Biochemist: The target is the translationally controlled tumor protein homolog from Asterias.

Its sequence: MIIFKDKNSGAEMFTDATKYTLVDDVVYEVEGKIITVKDDMSNVNIGANESQEEASEGLEEGMKRGVNVVIYSRLEELTDYAKYTVEQYMKYMKSYMKTLALPEDAEEKAALQKKISGYLNKALGKKWKNLEKFDQFYGEGAGNDPEKLPMVVLLNYREEDDTPYLVYFKHGLIEEKV

Our starting minibinder, of 70 residues: QRAFLRRRLREVRRRISGGGASRRELAELRREERVYELAESHFRAIDEEFGPNASDLDPDNIDFDSVHAQ

A model of the two together, with the target as the first chain:
């Protein structure tokens, strides 16, 4: 079994138990699916009676619903003001690109960087306007070290069948065989 | 963006300390707190690298700007 981890944070991102495709040698697109699982509240005392609130619509009895890879790898969603805007994501990608494990050869490095930006241009559209359609995540346990920017994992849905998919940068990952 | 993020973070912290949240609400508030603190820290680091007037926000040129670890 192979565990793909964020090189900068050490966080688990996904495993080879999921279906994934390598795009242009720079991006893993990991296919997800919507699942419902038991909400793990093991560190919370739930023996006391409490007022019942709906955790989410259509879910009862301590269940949660979401994309399997997000749940199993415990990705932390960036919501509201923690979500990168287009301007901030462009700045982020310039800095993040410097942290990637790219070849030392200048021409090979530039070619891969161009493939990364080419992927983002296609996925995010003109001026990266479509970034707003993607959900954004950090891995669990990401630190605040400015020299080790965590990977921002992007989630969207295929237009043809609403299949969720997640975007990971190959050169921001390390593989751990277990 | 960071100003709004810090204001939201203060509100989340106030709700955590206020004692009115259920256990589920408290768990969610602590998750939000953690995430907002991390995002604010990284946004600050990125803004310090590029400054407030980074005007070359053209994705077509990212390759040329991004090769420079300087």
């Amino acid at each position: 079994m192979i565990i793909f981890k964020d090189k900068n944070s050490g966080a688990e991102m996904f495993t080879d138990a999921t279906k994934y495709t390598l795009v242009d040698d720079v991006v893993y697109e990991v296919e997800g699916k919507i699942i419902t699982v038991k909400d793990d509240m093991s560190n919370v005392n739930i023996g006391a009676n409490e007022s019942q609130e709906e955790a989410s619509e259509g879910l009862e009895e301590g269940m949660k619903r979401g994309v399997n890879v997000v749940i199993y790898s415990r990705l932390e969603e960036l919501t509201d003001y923690a979500k990168y805007t287009v301007e901030q994501y462009m700045k982020y990608m310039k800095s993040y690109m410097k942290t990637l494990a790219l070849p030392e050869d200048a021409e090979e490095k530039a070619a891969l960087q161009k493939k990364i930006s080419g992927y983002l241009n296609k996925a995010l559209g003109k001026k990266w306007k479509n970034l707003e359609k993607f959900d954004q995540f950090y891995g669990e346990g990401a630190g605040n070290d400015p020299e080790k920017l965590p990977m921002v994992v992007l989630l969207n849905y295929r237009e043809e069948d609403d299949t969720p998919y997640l975007v990971y940068f190959k050169h921001g990952l390390i593989e751990e065989k277990v | 963006q960071r100003a709004f993020l810090r204001r939201r973070l203060r509100e989340v912290r106030r709700r955590i300390s206020g004692g009115g949240a259920s256990r589920r609400e408290l768990a969610e508030l602590r998750r939000e707190e953690r995430v907002y603190e991390l995002a604010e820290s990284h946004f600050r680091a990125i803004d310090e690298e590029f400054g407030p007037n980074a005007s070359d926000l053209d994705p077509d040129n990212i390759d040329f700007d991004s090769v420079h670890a300087q």

Where does it sit?

Structural biologist: Its second helix lies across a target helix and neighboring loops, a surface mixing aromatic and charged residues. Its first helix and trailing loop flank that contact. All structures and binding effects here are computed, not measured. Each step modifies the best design so far, the reference.

Biochemist: Binder His42 hydrogen-bonds to the target's Gly143 backbone and touches Asn144, Leu149 and Pro150. Is predicted binding stronger or weaker with His42→Val?

Structural biologist: Neither; about equal, so histidine stays. Valine loses the hydrogen bond but rests against target Pro146 and Pro150, and that nonpolar contact may compensate.

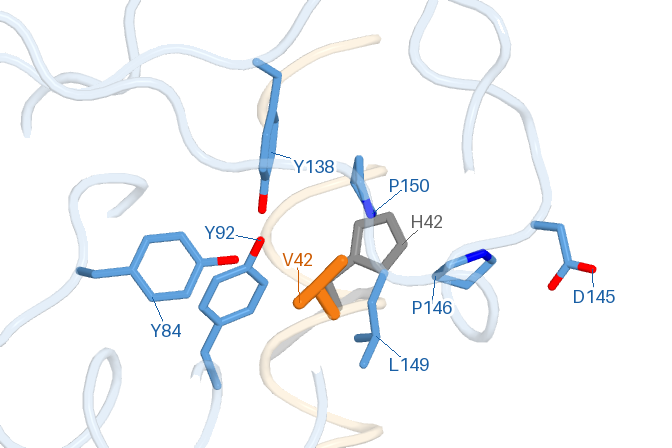
His42→Val near target Pro146, Leu149 and Pro150, with the old side chain gray, the new one orange and target residues blue. Here and below, any dashes link polar atoms that lie close in one sampled model; the discussion ignores those that don't recur across predictions.

Biochemist: Binder Asp47 hydrogen-bonds to target Gln88 and forms a salt bridge with Lys91, while binder Ser66 grazes target Lys94. Explain what Asp47→Asn/Ser66→Val does.

Structural biologist: It leaves predicted binding essentially unchanged, and is not kept. Asn47 only brushes target Gln88 and Lys91, and Val66 stays marginal to Lys94. The salt bridge may contribute little, perhaps because water competes for the charges.

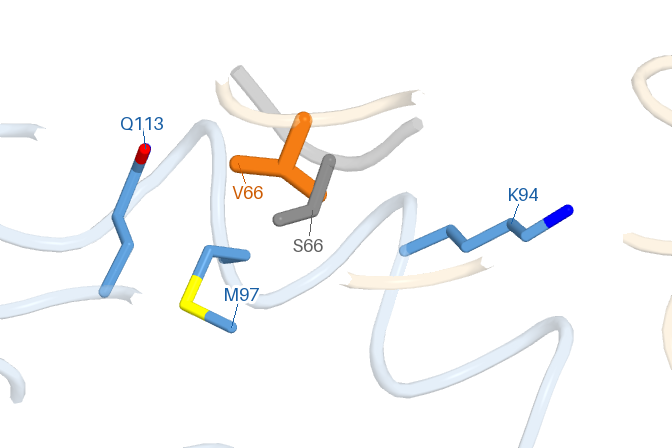
Ser66→Val beside target Lys94, Met97 and Gln113.

Biochemist: Binder Phe50 lies against target Lys91 and Lys94. Does Phe50→Leu improve complementarity?

Structural biologist: No, modelled binding is about the same, so phenylalanine remains. Leucine meets both lysines, whose hydrocarbon stems apparently accept an aliphatic partner as readily as a ring.

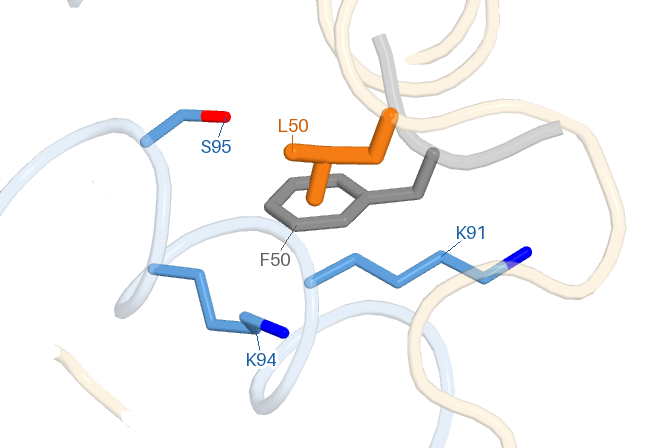
Phe50→Leu with target Lys91, Lys94 and Ser95.

Biochemist: Binder Gln1 hydrogen-bonds to the backbone of target Tyr81 and Lys83; binder Asp56, in the trailing loop, has no consistent partner. Is my colleague right that Gln1→Tyr/Asp56→Tyr should bind more poorly?

Structural biologist: Yes, predicted binding is weaker, and the reference stands. The variant cannot be placed reliably, so its contacts offer no explanation, and neither substitution can be blamed alone.

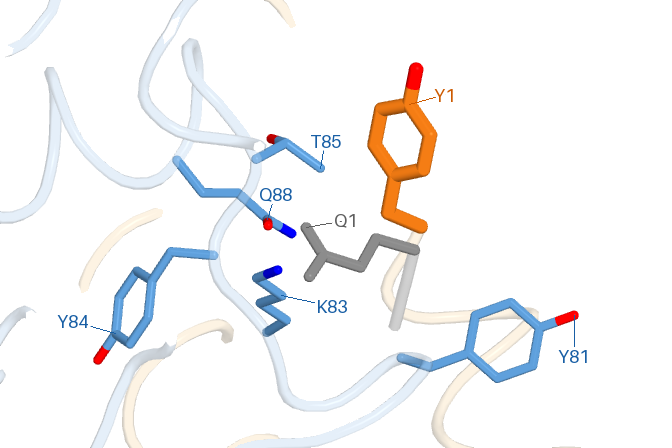
Gln1→Tyr near target Tyr81, Lys83 and Gln88.

Biochemist: Binder loop residues Asp63 and Val67 make no lasting contact with the target. Stronger or weaker with Asp63→Ser/Val67→Glu?

Structural biologist: About equal in the prediction, so neither is adopted. Ser63 stays free, Glu67 touches target Lys98, and the backbone of binder Pro52 gains a hydrogen bond to target Lys91. These peripheral additions seem to count for little.

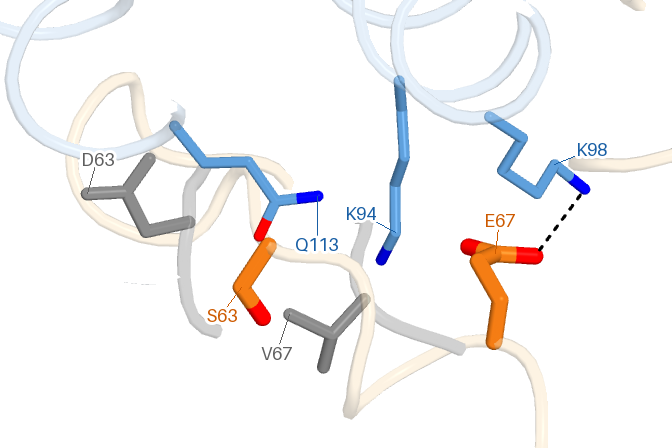
Asp63→Ser/Val67→Glu near target Lys94, Lys98 and Gln113, with the old binder laid onto the new pose.

Biochemist: Phe4, in the binder's first helix, leans on target Tyr81. What does Phe4→Leu do to binding?

Structural biologist: Computed binding holds level, and the reference is unchanged. Leucine still meets target Tyr81, suggesting that a pair of aromatic rings is unnecessary.

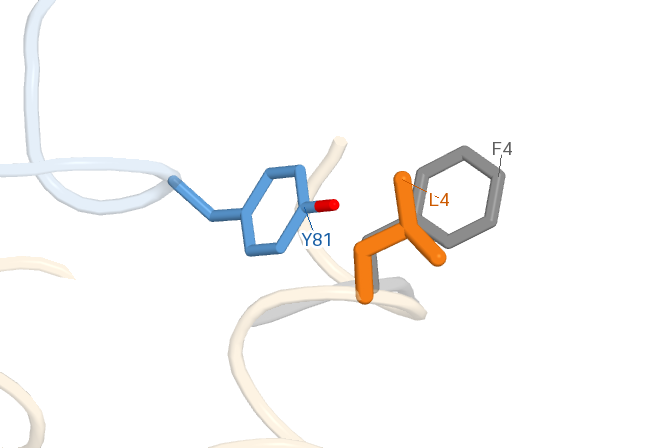
Phe4→Leu beside target Tyr81.

Biochemist: At that same contact with target Tyr81, does Phe4→Gln improve the fit?

Structural biologist: No, predicted binding is again similar, so Phe4 stays. Even polar glutamine lies against the tyrosine, so this position appears tolerant.

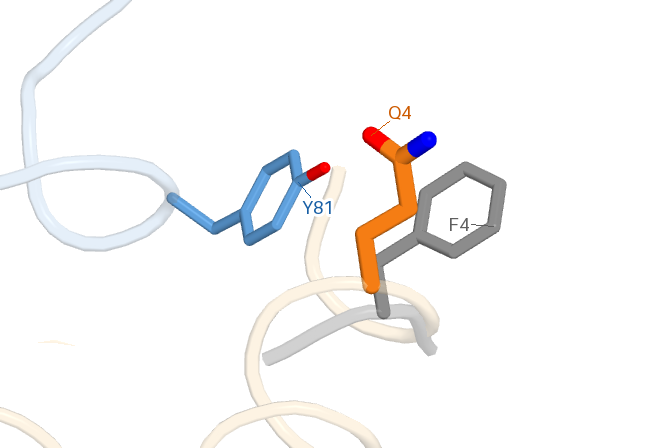
Phe4→Gln beside target Tyr81.

Biochemist: Ala39, in the binder's second helix, sits against target Ala82. My colleague expects poorer binding from Ala39→Ile. Your opinion?

Structural biologist: The prediction agrees: binding is far weaker, and alanine stays. No dependable bound arrangement emerges. I infer that a bulky, beta-branched side chain fits poorly where the helix approaches the target loop so closely.

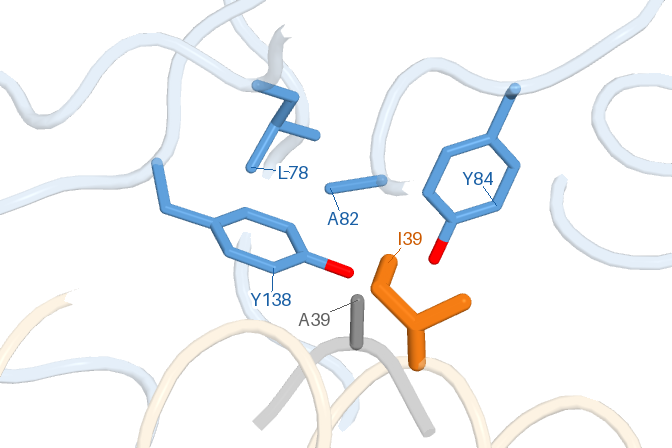
Ala39→Ile among target Leu78, Ala82, Tyr84 and Tyr138.

Biochemist: Further along that helix, binder Ile46 contacts target Lys91 and Tyr92. Stronger or weaker with Ile46→Leu?

Structural biologist: Far stronger, as modelled, and this becomes the reference. Leucine has the same partners, while binder Phe50 gains contact with target Ser95 and binder Ala45 leaves target Pro146. Those shifts hardly explain so large a gain. Leucine branches farther from the backbone, which may suit both the helix and the surface beneath it.

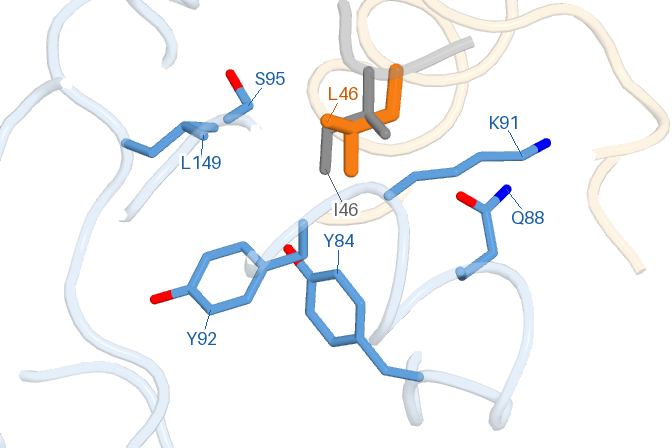
Ile46→Leu among target Lys91, Tyr92, Ser95 and Leu149.

Biochemist: In this reference, Tyr36 on the binder's second helix rests on target Ala82. Explain the effect of Tyr36→Lys.

Structural biologist: It enhances predicted binding and is carried forward. Lysine hydrogen-bonds to target Thr79 and forms a salt bridge with Asp80. A positive charge probably suits this loop enough to outweigh some lost packing and the approach of binder Glu32 to the like-charged target Asp80.

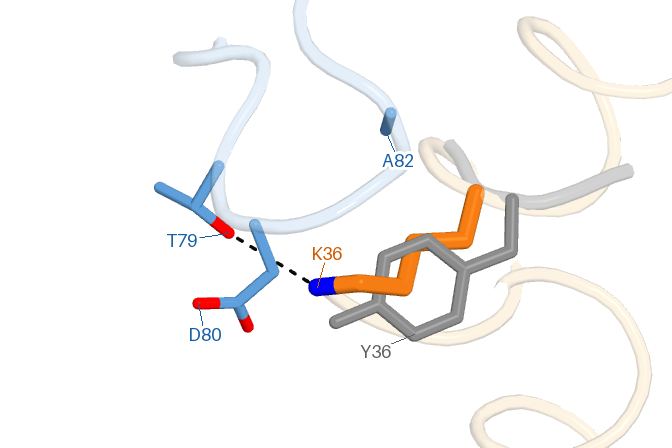
Tyr36→Lys with target Thr79, Asp80 and Ala82.

Biochemist: Binder Phe50 now covers target Lys91, Lys94 and Ser95. Does Phe50→Glu improve complementarity?

Structural biologist: No, computed binding worsens, so it is dropped. Glutamate only skims target Lys91, and binder Glu49 loses its salt bridge to target Lys98. Despite the nearby positive charges, this position seems to need nonpolar surface against the lysine stems.

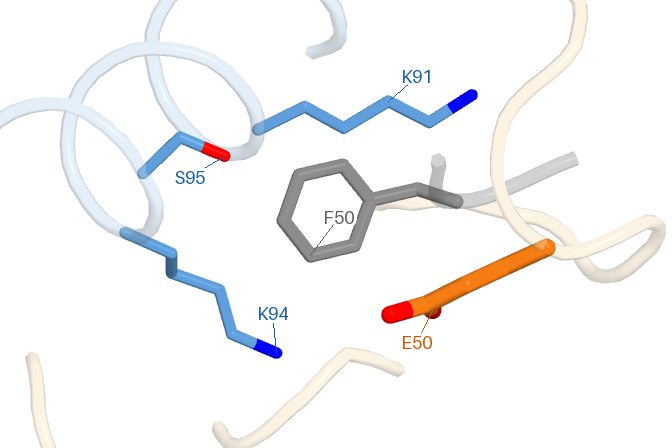
Phe50→Glu with target Lys91, Lys94 and Ser95.

Biochemist: Binder His42 still engages target Gly143, Asn144, Leu149 and Pro150, and binder Leu46 meets target Lys91 and Tyr92. Is His42→Pro/Leu46→Ile poorer, as my colleague suspects?

Structural biologist: Yes, predicted binding is much weaker, and the pair is discarded. Its placement is too uncertain to assign contacts. Proline may disrupt the helix, but restoring isoleucine also undoes a large gain, so their shares are unknown.

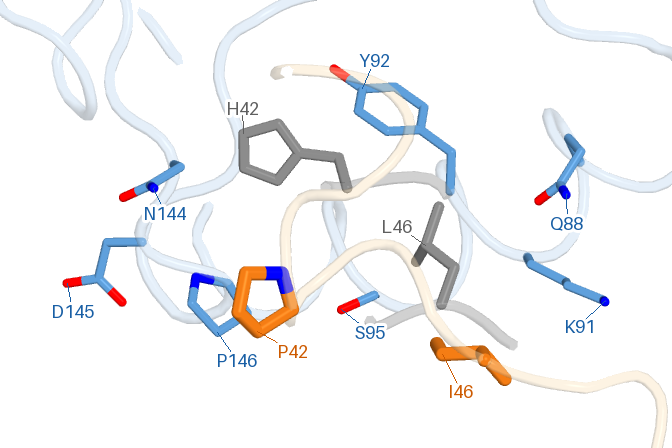
His42→Pro/Leu46→Ile near target Lys91, Tyr92, Asn144 and Pro146, with the variant laid onto the earlier design's pose.

Biochemist: Binder Ala39 touches target Ala82, and Pro59 in the binder's loop nestles against target Met90, Lys127 and Trp128. Stronger or weaker with Ala39→Tyr/Pro59→Phe?

Structural biologist: Far weaker by prediction, so the reference holds. Tyr39 adds target Lys83, Tyr84 and a hydrogen bond to Gln88; Phe59 adds target Val86 and a backbone hydrogen bond to Asn121. However, binder Leu5 and Phe43 leave target Ala82, and binder Lys36 loses target Thr79. Bulk at 39 may pry that region apart, consistent with Ala39→Ile, though Phe59 could also contribute.

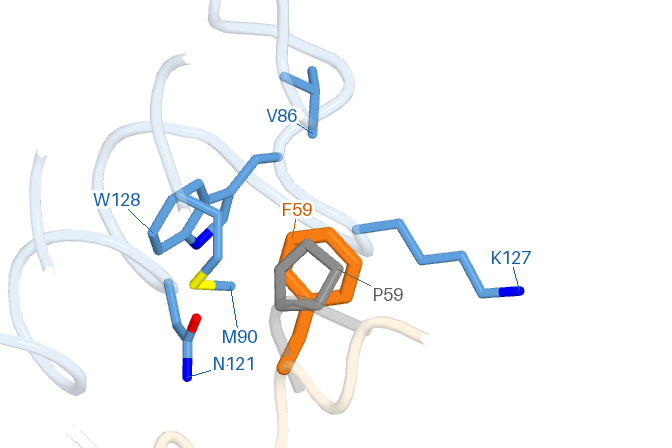
Pro59→Phe among target Val86, Met90, Asn121, Lys127 and Trp128.

Biochemist: Back to binder Phe50, against target Lys91, Lys94 and Ser95. What does Phe50→Tyr do?

Structural biologist: Expected binding is comparable, and phenylalanine stays. Tyrosine keeps both lysine contacts and hydrogen-bonds to target Ser95, but binder Glu49 loses its links to target Ser95 and Lys98. That looks like an even trade.

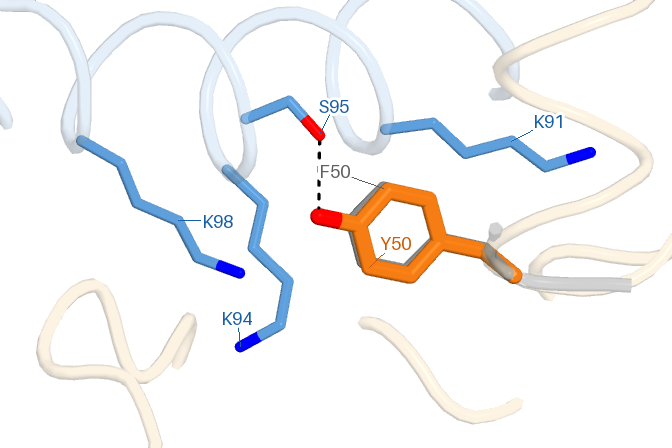
Phe50→Tyr with target Lys91, Lys94, Ser95 and Lys98.

Biochemist: Binder Phe4 touches target Tyr81, and binder loop residue Leu57 touches target Met90. Does Phe4→Met/Leu57→Glu improve complementarity?

Structural biologist: Yes, predicted binding improves, and both enter the reference. Each keeps its partner, Glu57 adds a salt bridge to target Lys94, and binder Asp60 gains contacts with target Asn121 and Lys126. Given the tolerance at position 4, better anchoring of the loop is plausible, but neither substitution is tested alone.

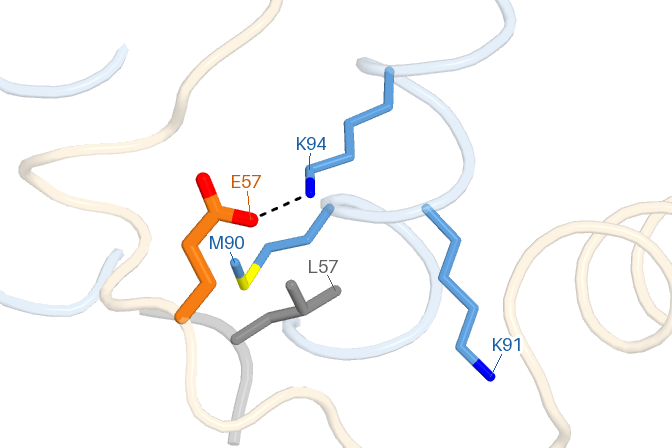
Leu57→Glu near target Met90, Lys91 and Lys94.

Biochemist: Ala54, in the binder's loop, rests against target Glu87. My colleague thinks Ala54→Ser should weaken binding. Is that so?

Structural biologist: No, modelled binding is comparable, so alanine remains. Ser54 hydrogen-bonds to target Glu87 through its backbone, which needs no hydroxyl, so the new side chain probably adds little.

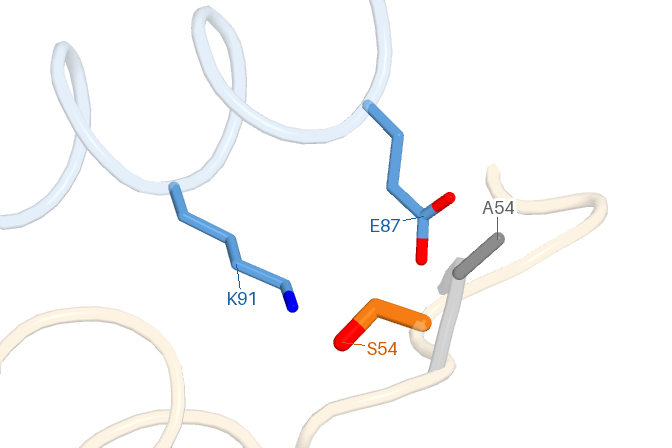
Ala54→Ser beside target Glu87 and Lys91.

Biochemist: Binder Lys36 has its hydrogen bond to target Thr79 and salt bridge with Asp80. Stronger or weaker with Lys36→Tyr?

Structural biologist: Weaker in the prediction, so lysine stays. Tyrosine returns to target Ala82 and binder Val35 regains target Leu78, but both polar links vanish. The reversal supports the idea that they are worth more than that packing.

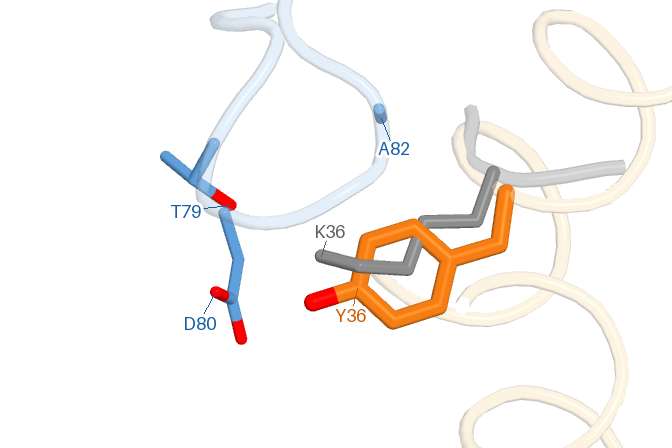
Lys36→Tyr with target Thr79, Asp80 and Ala82.

Biochemist: Which design comes out best overall?

Structural biologist: The one carrying Phe4→Met/Tyr36→Lys/Ile46→Leu/Leu57→Glu. Its interface is confidently modelled, and it is predicted to bind far better than the start.

Its sequence: QRAMLRRRLREVRRRISGGGASRRELAELRREERVKELAESHFRALDEEFGPNASDEDPDNIDFDSVHAQ

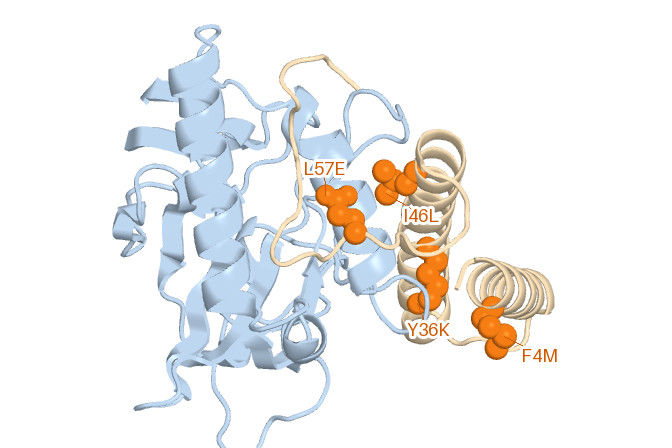
The whole final complex, with the target pale blue, the binder pale orange and side chains that differ from the start as orange spheres.

Biochemist: So what does this target want from a binder?

Structural biologist: The predictions favor a closely fitted helix with leucine at 46 against target Lys91 and Tyr92, lysine at 36 facing target Thr79 and Asp80, and a small residue at 39 over target Ala82. Binder position 50 does best with nonpolar bulk along the target's lysine stems: phenylalanine, leucine or tyrosine.

In the binder's loop, the favored design sets Pro59 against target Met90 and Trp128, and Glu57 beside target Lys94, though their individual worth is unresolved. Binder position 4 is permissive, and 42 accepts histidine or valine.

The predictions argue against bulk at 39, isoleucine at 46, tyrosine at 36, glutamate at 50 and, less certainly, proline within the helix. They also discourage adding contacts at the expense of those that already seat the helix.